# Mutating a minibinder against an Actinophytocola protein

The target is a nitroreductase/quinone reductase family protein from Actinophytocola sp.

Target sequence: MSRGRLSLVGLAGLPSLRLVTTGRRSGLLRTNDLLYTPYGDRYVVIGSGWGRPNHPAWTLNLTANPHATVIVRGRSVPVVARRVGGPELADVWALAVRNWPAYVLERRLADREFRIFVLSERD

Starting binder: DLVSEFLSQLSSKEKKELKKSFRKILDKFSGDDDDDDDDDNGYYSPSFMMAIMEEFKKILGPPDSKFARILKNAPPPEQMQIWQLAALIILSE

The two are predicted to dock like this:
């Protein structure tokens, strides 16, 4: 899979990145093309799964190993993931929905809470 | 707006047919969350988006028809947004 050129979200002009996680079972590097929400100098990613009922595997990978890489605008950026919870969750969700209102439809379709992560650049 | 215009050009029969097809696609791509060996697993996977686009093409007919007319009113960067949001609305109804 070719980086960047196969990201259909990037072609539509939405903010998108390629997330590289470590498979929690295999230990192999796994890639996923995701929307992100800008959050200061950080990236918010949401495990919405296009409204599918199962959590995306990358959310489990990040839970097991929060060290990951983001490829955005052709740059490879090492990041550390932090799971969003508590009072911050409502604020981050509201920000994400403001940027992409379709998350509300996806939430209804999936009928589950989404796992949300803030990705912060290392070094 | 372009998503409303797009949806208004689909009949109720076409929307129902699309909803059935999209549910099958969701089932196909709703893999086991404990399985981490599929690089297409994700919200915006190219395989998933291609499947959605192909169902729109089947219902709307050849490129010189309803499908072509809808797309020519949208700038290229927004065409994926139109497809995705339209599909989500159809699924949610």
């Amino acid at each position: 899979m070719s980086r960047g050129r196969l990201s259909l979200v990037g072609l539509a002009g939405l903010p998108s990145l390629r997330l590289v996680t470590t498979g929690r079972r295999s230990g192999l590097l796994r890639t996923n093309d995701l929307l992100y929400t800008p959050y200061g100098d950080r990236y918010v990613v949401i495990g919405s799964g296009w409204g599918r009922p199962n959590h995306p595997a990358w959310t489990l990978n990040l839970t097991a190993n929060p060290h990951a890489t983001v490829i955005v605008r052709g740059r490879s950026v090492p990041v550390v993931a932090r799971r969003v919870g508590g009072p911050e969750l409502a604020d981050v969700w509201a920000l994400a929905v403001r940027n992409w209102p379709a998350y509300v439809l996806e939430r209804r379709l999936a009928d589950r809470e989404f796992r949300i992560f803030v990705l912060s650049e290392r070094d | 707006d372009l998503v409303s215009e797009f949806l208004s050009q689909l009949s109720s029969k076409e929307k129902k047919e699309l909803k059935k097809s999209f549910r099958k696609i969701l089932d196909k791509f709703s893999g086991d969350d404990d399985d981490d060996d599929d690089d297409d697993n994700g919200y915006y996977s190219p395989s998933f988006m291609m499947a959605i686009m192909e169902e729109f093409k089947k219902i709307l007919g050849p490129p010189d028809s309803k499908f072509a007319r809808i797309l020519k009113n949208a700038p290229p960067p927004e065409q994926m947004q139109i497809w995705q949001l339209a599909a989500l609305i159809i699924l949610s109804e």

All structures and binding changes here come from a model's prediction of each variant's interface, not from measurement.

## F29Y and D40R

What happens when the binder gains a hydroxyl through F29Y and reverses a loop charge through D40R? Predicted binding is about the same, so the starting design remains the reference. In helix 2, Y29 loses the backbone hydrogen bond that F29 makes to target R52, while position 40 has no lasting partner either way. The binder repositions, and new contacts, including a salt bridge from its D37 to target R30, may compensate.

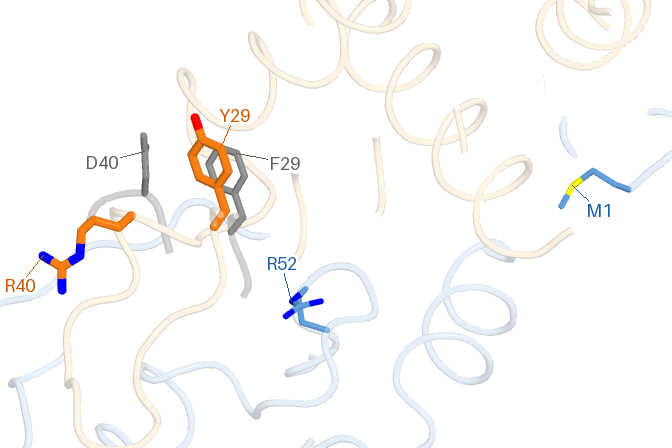
F29Y and D40R with target M1 and R52, showing old side chains in gray, new ones in orange and target residues in blue. These views use one predicted model apiece and draw its polar contacts as dashes; a bond that most other predictions lack is treated as absent in the text.

## F29L and A87V

How does the binder respond to the aliphatic replacements F29L and A87V? The variant ranks worse and cannot be placed reliably on the target. In the reference, A87 of helix 5 lies against target W50, where a branched valine may be too bulky, although F29L could also contribute.

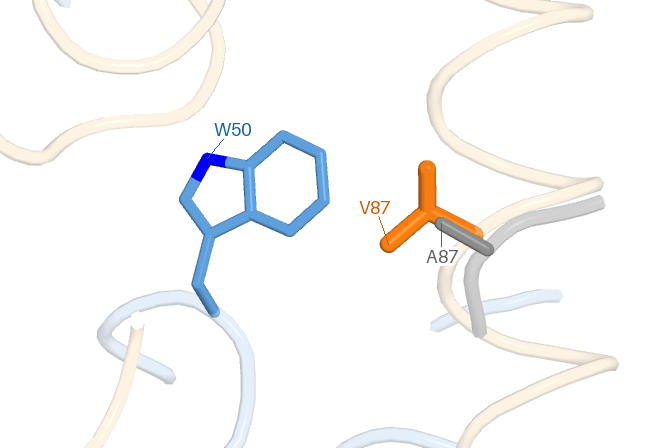
A87V beside target W50.

## N41D and F48E

What do two more acidic side chains, N41D and F48E, do? Computed binding goes down sharply, leaving no trustworthy bound arrangement. Binder N41 bonds to target N32 through its backbone, which aspartate could also do. F48 in helix 3 rests on target W50, so putting a charge against that indole ring is the likelier problem.

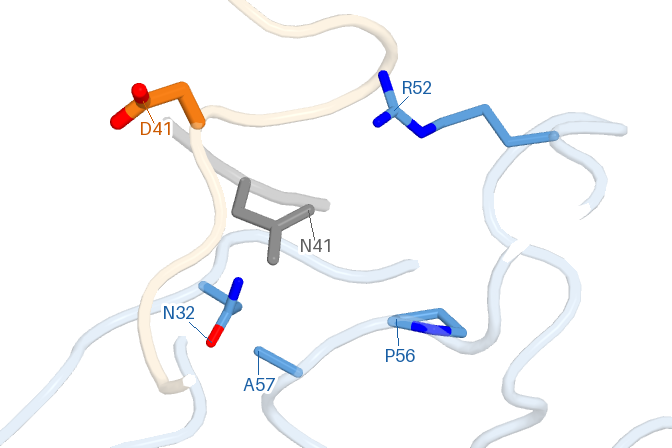
N41D with target N32, R52, P56 and A57.

## D37N, Y43P, A74L and P77H

Where does the combination of D37N, Y43P, A74L and P77H land? It ranks about level with the reference and is not kept. Loop residue Y43 contacts target L35, G49, W50 and E106, whereas proline only grazes target D33 and W50. H77 loosens the contact with target A12, and position 74 stays out of the interface. Meanwhile the binder moves, bringing its N37 against target R30 and adding loop contacts to target R24 and N54, which may offset the losses.

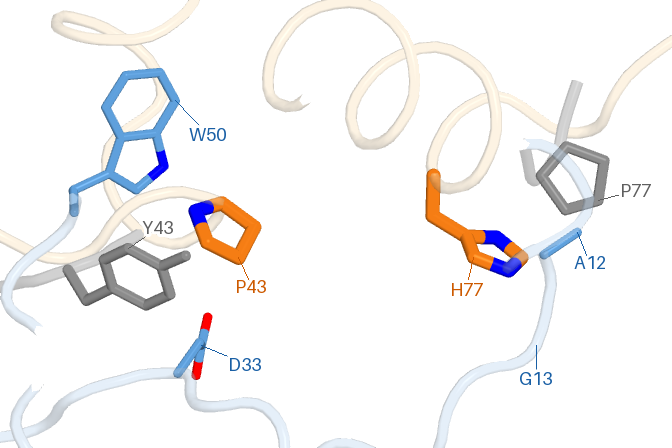
Y43P and P77H near target A12, G13, D33 and W50, with the old binder laid onto the new pose.

## Y44R, F48Q, Q84L and L91F

What follows from making Y44R, F48Q, Q84L and L91F together? Predicted binding is far weaker, and the binder's placement becomes uncertain. In the reference, Y44, F48 and Q84 all touch target W50, and L91 meets target L109. Trading two aromatic rings for polar side chains plausibly dismantles the cover around the tryptophan, but no single mutation can be blamed.

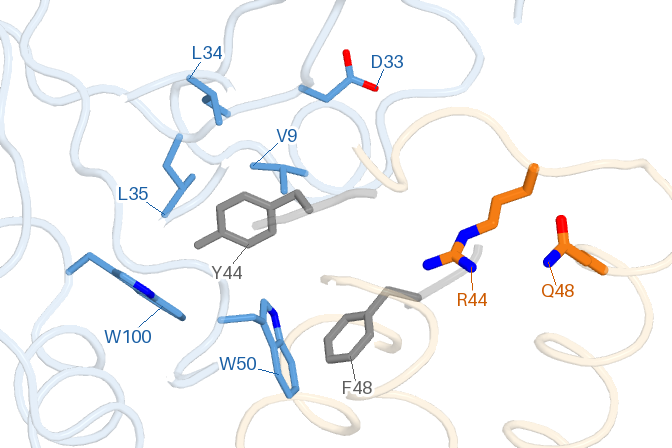
Y44R and F48Q laid onto the earlier pose, among target V9, L34, L35, W50 and W100.

## D37N and M49S

What if D37N is paired with M49S? The pair is predicted to diminish binding, with no dependable complex to inspect. D37N has already appeared in a neutral combination, so suspicion falls on helix 3. There M49 reaches target L8, a hydrophobic contact that a short, polar serine would struggle to maintain.

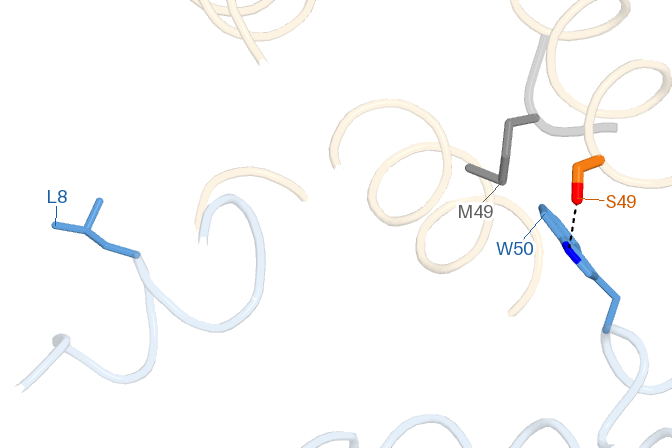
M49S with target L8 and W50.

## D35E and M80K

How do a longer acid, D35E, and a new positive charge, M80K, fare? This variant ranks worse, and its docking is unresolved. Loop residue D35 only brushes target R25 and A57, while M80 in helix 5 leans on target L8. Lysine is costly to bury against a leucine, which makes M80K the more plausible cause.

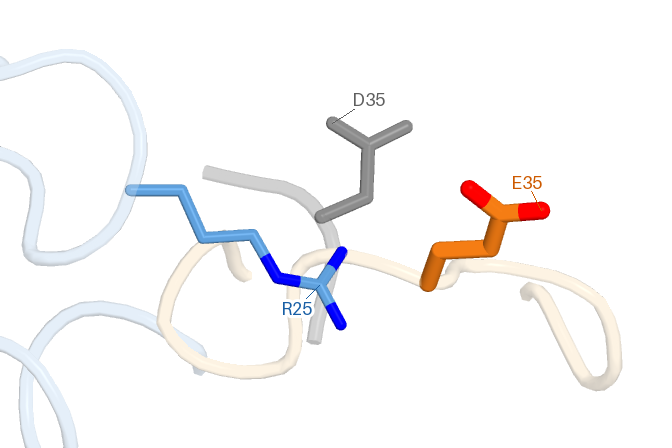
D35E laid onto the earlier pose, near target R25.

## L88F and E93Q

What is the effect of L88F in helix 5 together with E93Q at the chain's end? The variant is expected to be a much weaker binder, without a credible bound position. E93 has no regular partner, but L88 nestles among target W50, L105 and E106. A rigid phenyl ring probably fits that space poorly, even though it is hydrophobic.

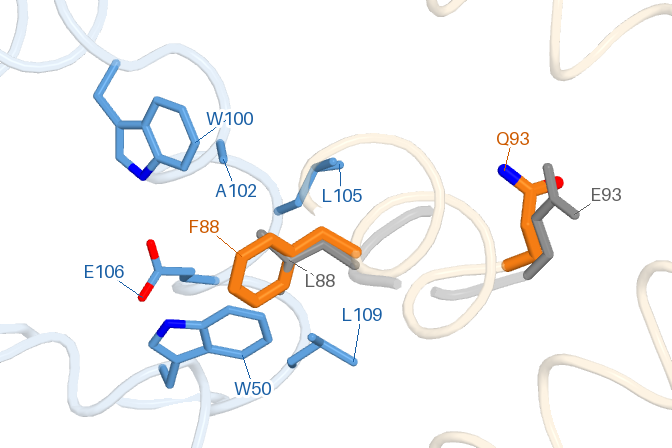
L88F and E93Q, with target W50, W100, A102, L105, E106 and L109.

## Y43L and M49F

What comes of removing a ring with Y43L and adding one with M49F? The pair is predicted to boost binding and becomes the new reference. L43 gives up tyrosine's hydrogen bond to target E106 but stays against target G49 and W50, bonding to the latter through its backbone. F49 meets target W50, whereas methionine touches target L8.

The binder also resettles, gaining a salt bridge from its D36 to target R25. Better enclosure of the tryptophan may explain the gain, though the mutations' shares cannot be separated.

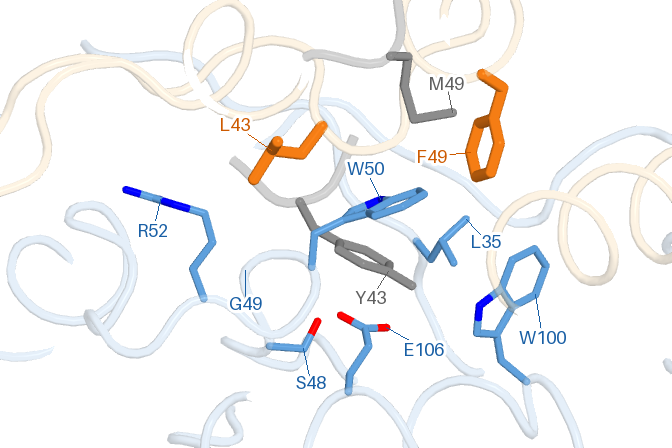
Y43L and M49F among target L35, G49, W50, W100 and E106.

## S4Q and Q84S

How does exchanging serine and glutamine, through S4Q and Q84S, play out? Computed binding goes up, and both mutations carry forward. Position 4 in helix 1 stays clear of the target. In helix 5, S84 loses glutamine's hydrogen bonds to target W100 and E106 but sits against target W50 and W100. The smaller side chain may let neighboring surfaces close in: binder F49, P77 and L85 gain contacts with target L11, G13 and L105, respectively, although some others lapse, including the backbone bond of L43.

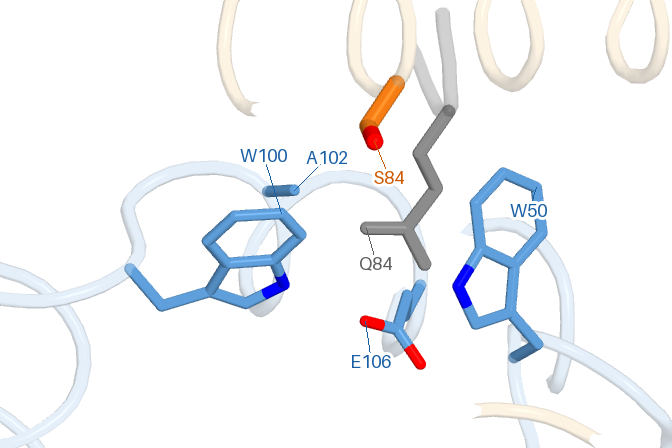
Q84S with target W50, W100, A102 and E106.

## M50K and F67L

What do M50K in helix 3 and F67L in helix 4 bring? Predicted binding is weaker. Binder M50 touches target S7 and lysine does not, while position 67 is outside the interface in both designs. Binder P46 and F49 also lose target L11, suggesting that helix 3 sits less snugly. An indirect effect of F67L on the fold remains possible.

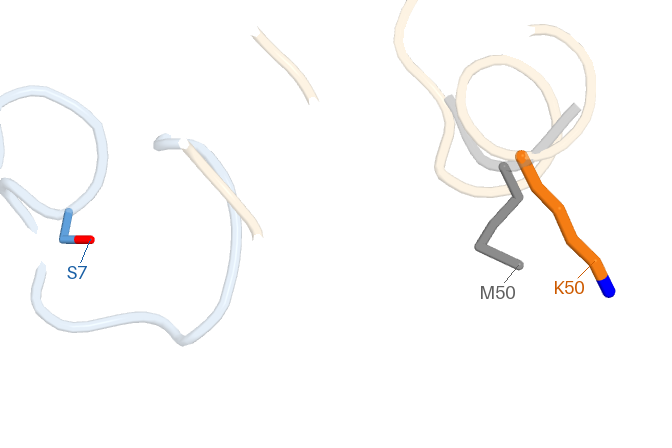
M50K near target S7.

## P76Y and L88V

How does helix 5 take P76Y and L88V? The variant ranks far worse. Y76 loses proline's contact with target V9, and the shorter V88 keeps target W50, L105 and E106 but no longer reaches A102. Alongside L88F, this hints that leucine's shape matters here, though such modest contact changes do not fully explain so large a drop.

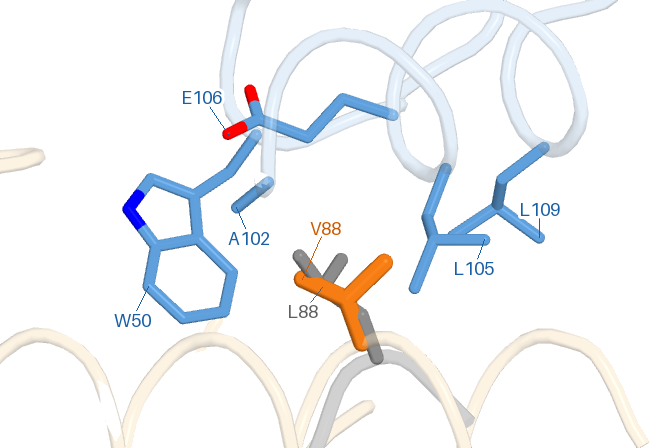
L88V among target W50, A102, L105, E106 and L109.

## Y44I and L91I

What happens with two isoleucines, Y44I and L91I? Computed binding falls steeply, and no reliable complex emerges. In the reference, Y44 lies against target L34, L35 and W50 and hydrogen bonds to target S48 and E106. Isoleucine offers neither the ring nor the hydroxyl. Since L91 only skims the target, Y44I probably accounts for more of the loss.

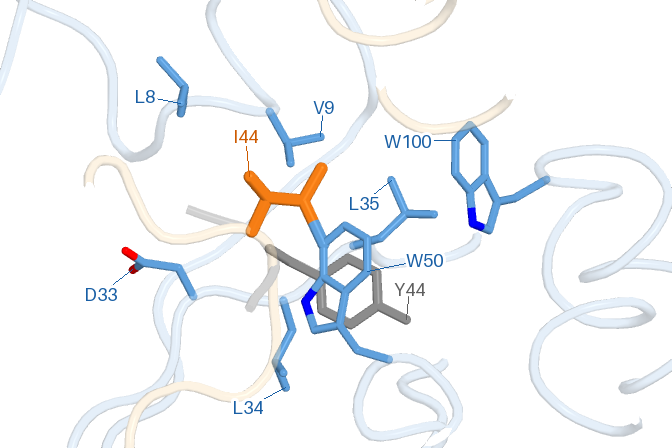
Y44I with target L8, V9, L34, L35, W50 and W100.

## L26Y and L43I

What results from replacing two leucines, through L26Y and L43I? Predicted binding is much weaker, with the binder's position in doubt. L26 in helix 2 touches target W50, and loop residue L43 covers target G49 and W50. Either tyrosine's bulk or isoleucine's branching near the backbone could disturb this close fit.

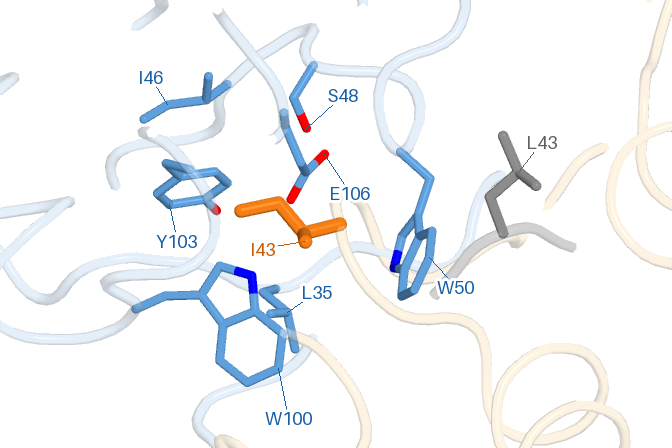
L43I laid onto the earlier pose, near target L35, S48, W50, W100 and E106.

## D35S, D37Q, Y44N and F48Y

How do D35S, D37Q, Y44N and F48Y act together? They are predicted to diminish binding greatly, leaving the bound geometry unclear. The first two remove acids that engage the target loop around R25. Y44N removes a well-connected ring, and F48Y adds a hydroxyl near target W50. The result fits a need for tyrosine at binder position 44 without isolating it.

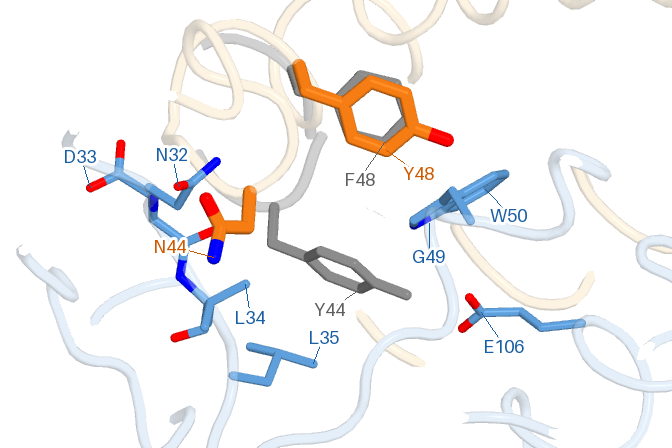
Y44N and F48Y laid onto the earlier pose, with target L34, L35, G49, W50 and E106.

## D40N and F49M

What if D40N accompanies F49M, a return to the starting methionine? The variant ranks far worse. In the reference, D40 hydrogen bonds to target N32 and the backbone of A57, and F49 contacts target L11 and W100. Neither replacement holds a lasting contact, and the binder moves, losing polar links to target R52 and S48. This is consistent with a preference for phenylalanine at 49, but the lost acid may matter too.

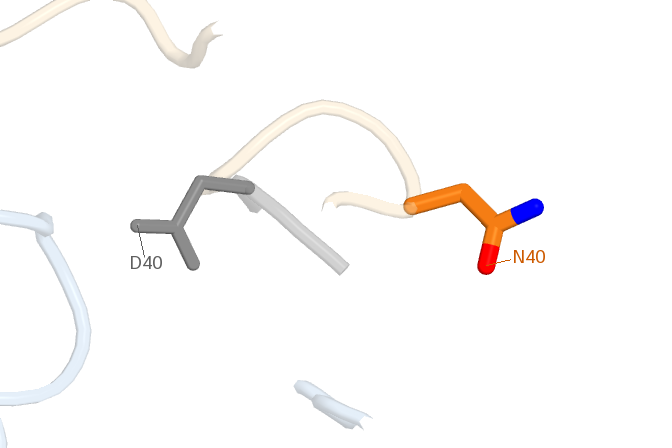
D40N with the old binder laid onto the new pose and no target residue close enough to draw.

## D37P, A68K, M80L and L85I

Where do D37P, A68K, M80L and L85I take the design? It is expected to be a stronger binder and becomes the reference. P37 gives up aspartate's hydrogen bonds to target R25 and S26 and rests against R25 instead. In helix 5, L80 trades target G10 for L11 while keeping L14, and I85 retains target A102 and L105. Position 68 stays off the interface. Proline may stiffen the loop and leucine may suit the hydrophobic patch, but the contacts do not single out a cause.

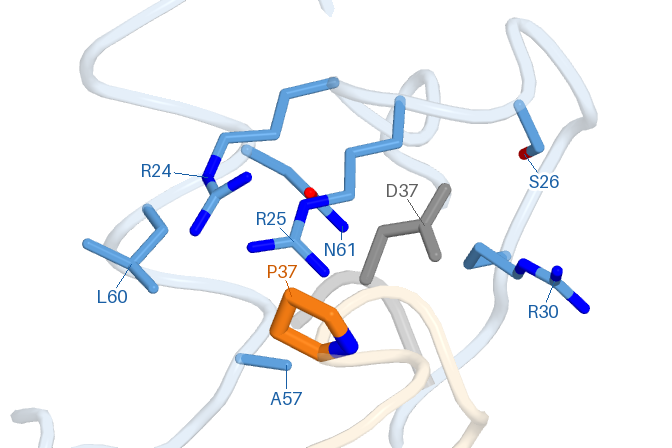
D37P with target R24, R25, S26 and R30.

## D32S, D38G, L43K and P46Q

What is the result of D32S, D38G, L43K and P46Q? Computed binding goes far down, and the variant finds no convincing placement. In the reference, D32 forms a salt bridge with target R52, and D38 hydrogen bonds to the backbone of target R24, R25 and S26, a natural cradle for a carboxylate that glycine lacks. L43K and P46Q put polar groups where the binder meets target W50 and the L8 and L11 patch, respectively. Any of these could be costly.

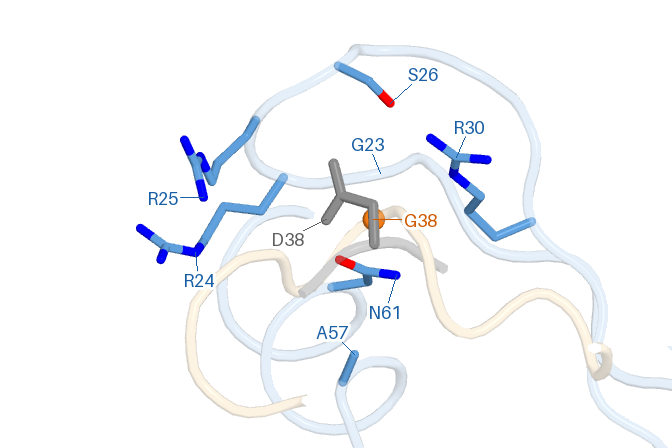
D38G beside target G23, R24, R25, S26 and R30.

## P46Q, F49V, Q81L and L91Y

How does the design fare with P46Q, F49V, Q81L and L91Y? Predicted binding is far weaker, and the complex is too uncertain to interpret. In the reference, P46 and F49 share target L11, Q81 lies against target W100 and P101, and L91 meets target W50 and L109. Altering size or polarity at all these sites probably spoils the fit of helices 3 and 5.

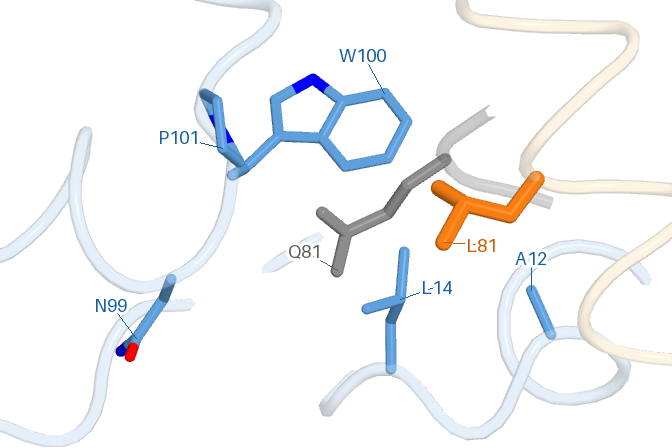
Q81L with target A12, L14, N99, W100 and P101.

## The resulting design

The best design carries S4Q, D37P, Y43L, M49F, A68K, M80L, Q84S and L85I. It ranks far better than the start, and its interface is predicted with confidence.

Final binder: DLVQEFLSQLSSKEKKELKKSFRKILDKFSGDDDDDPDDDNGLYSPSFFMAIMEEFKKILGPPDSKFKRILKNAPPPEQLQIWSIAALIILSE

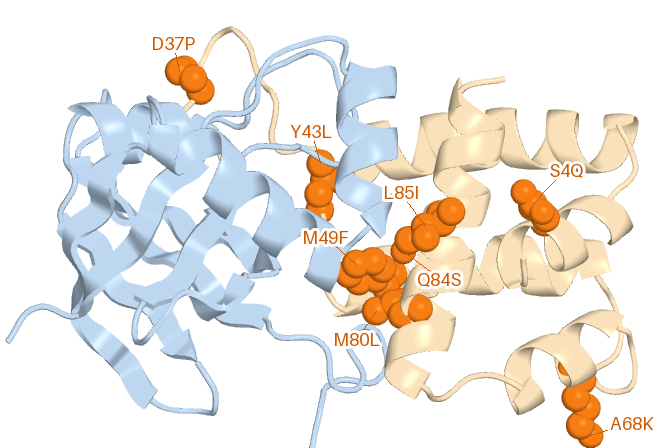
The whole final complex, with the target in pale blue, the binder in pale orange and side chains that differ from the start as orange spheres.

## What this target wants from a binder

The predictions favor a closely fitted, mostly hydrophobic shell around target W50, built from binder L26, L43, Y44, F48, A87, L88 and L91. Tyrosine appears to suit position 44 because it combines a broad ring with hydrogen bonds to target S48 and E106. Leucine appears to suit 88, where variants with a larger or a smaller side chain both rank far worse. A small serine at 84 fits against target W50 and W100.

Beside this core, the favored design places nonpolar P46, F49 and L80 on the target stretch from L8 to L14, and I85 on target A102 and L105. Acids serve the arginine-rich edge, with binder D38 in the target loop from R24 to S26, and binder D27 and D32 paired with target R52.

The predictions disfavor charged or polar replacements at binder positions 46, 48, 49 and 80, and loss of the ring at 44. Even conservative swaps around target W50 call for care, while giving up a side-chain hydrogen bond at 37, 43 or 84 is compatible with stronger predicted binding. Because every variant combines mutations, each of these single-position preferences remains an inference.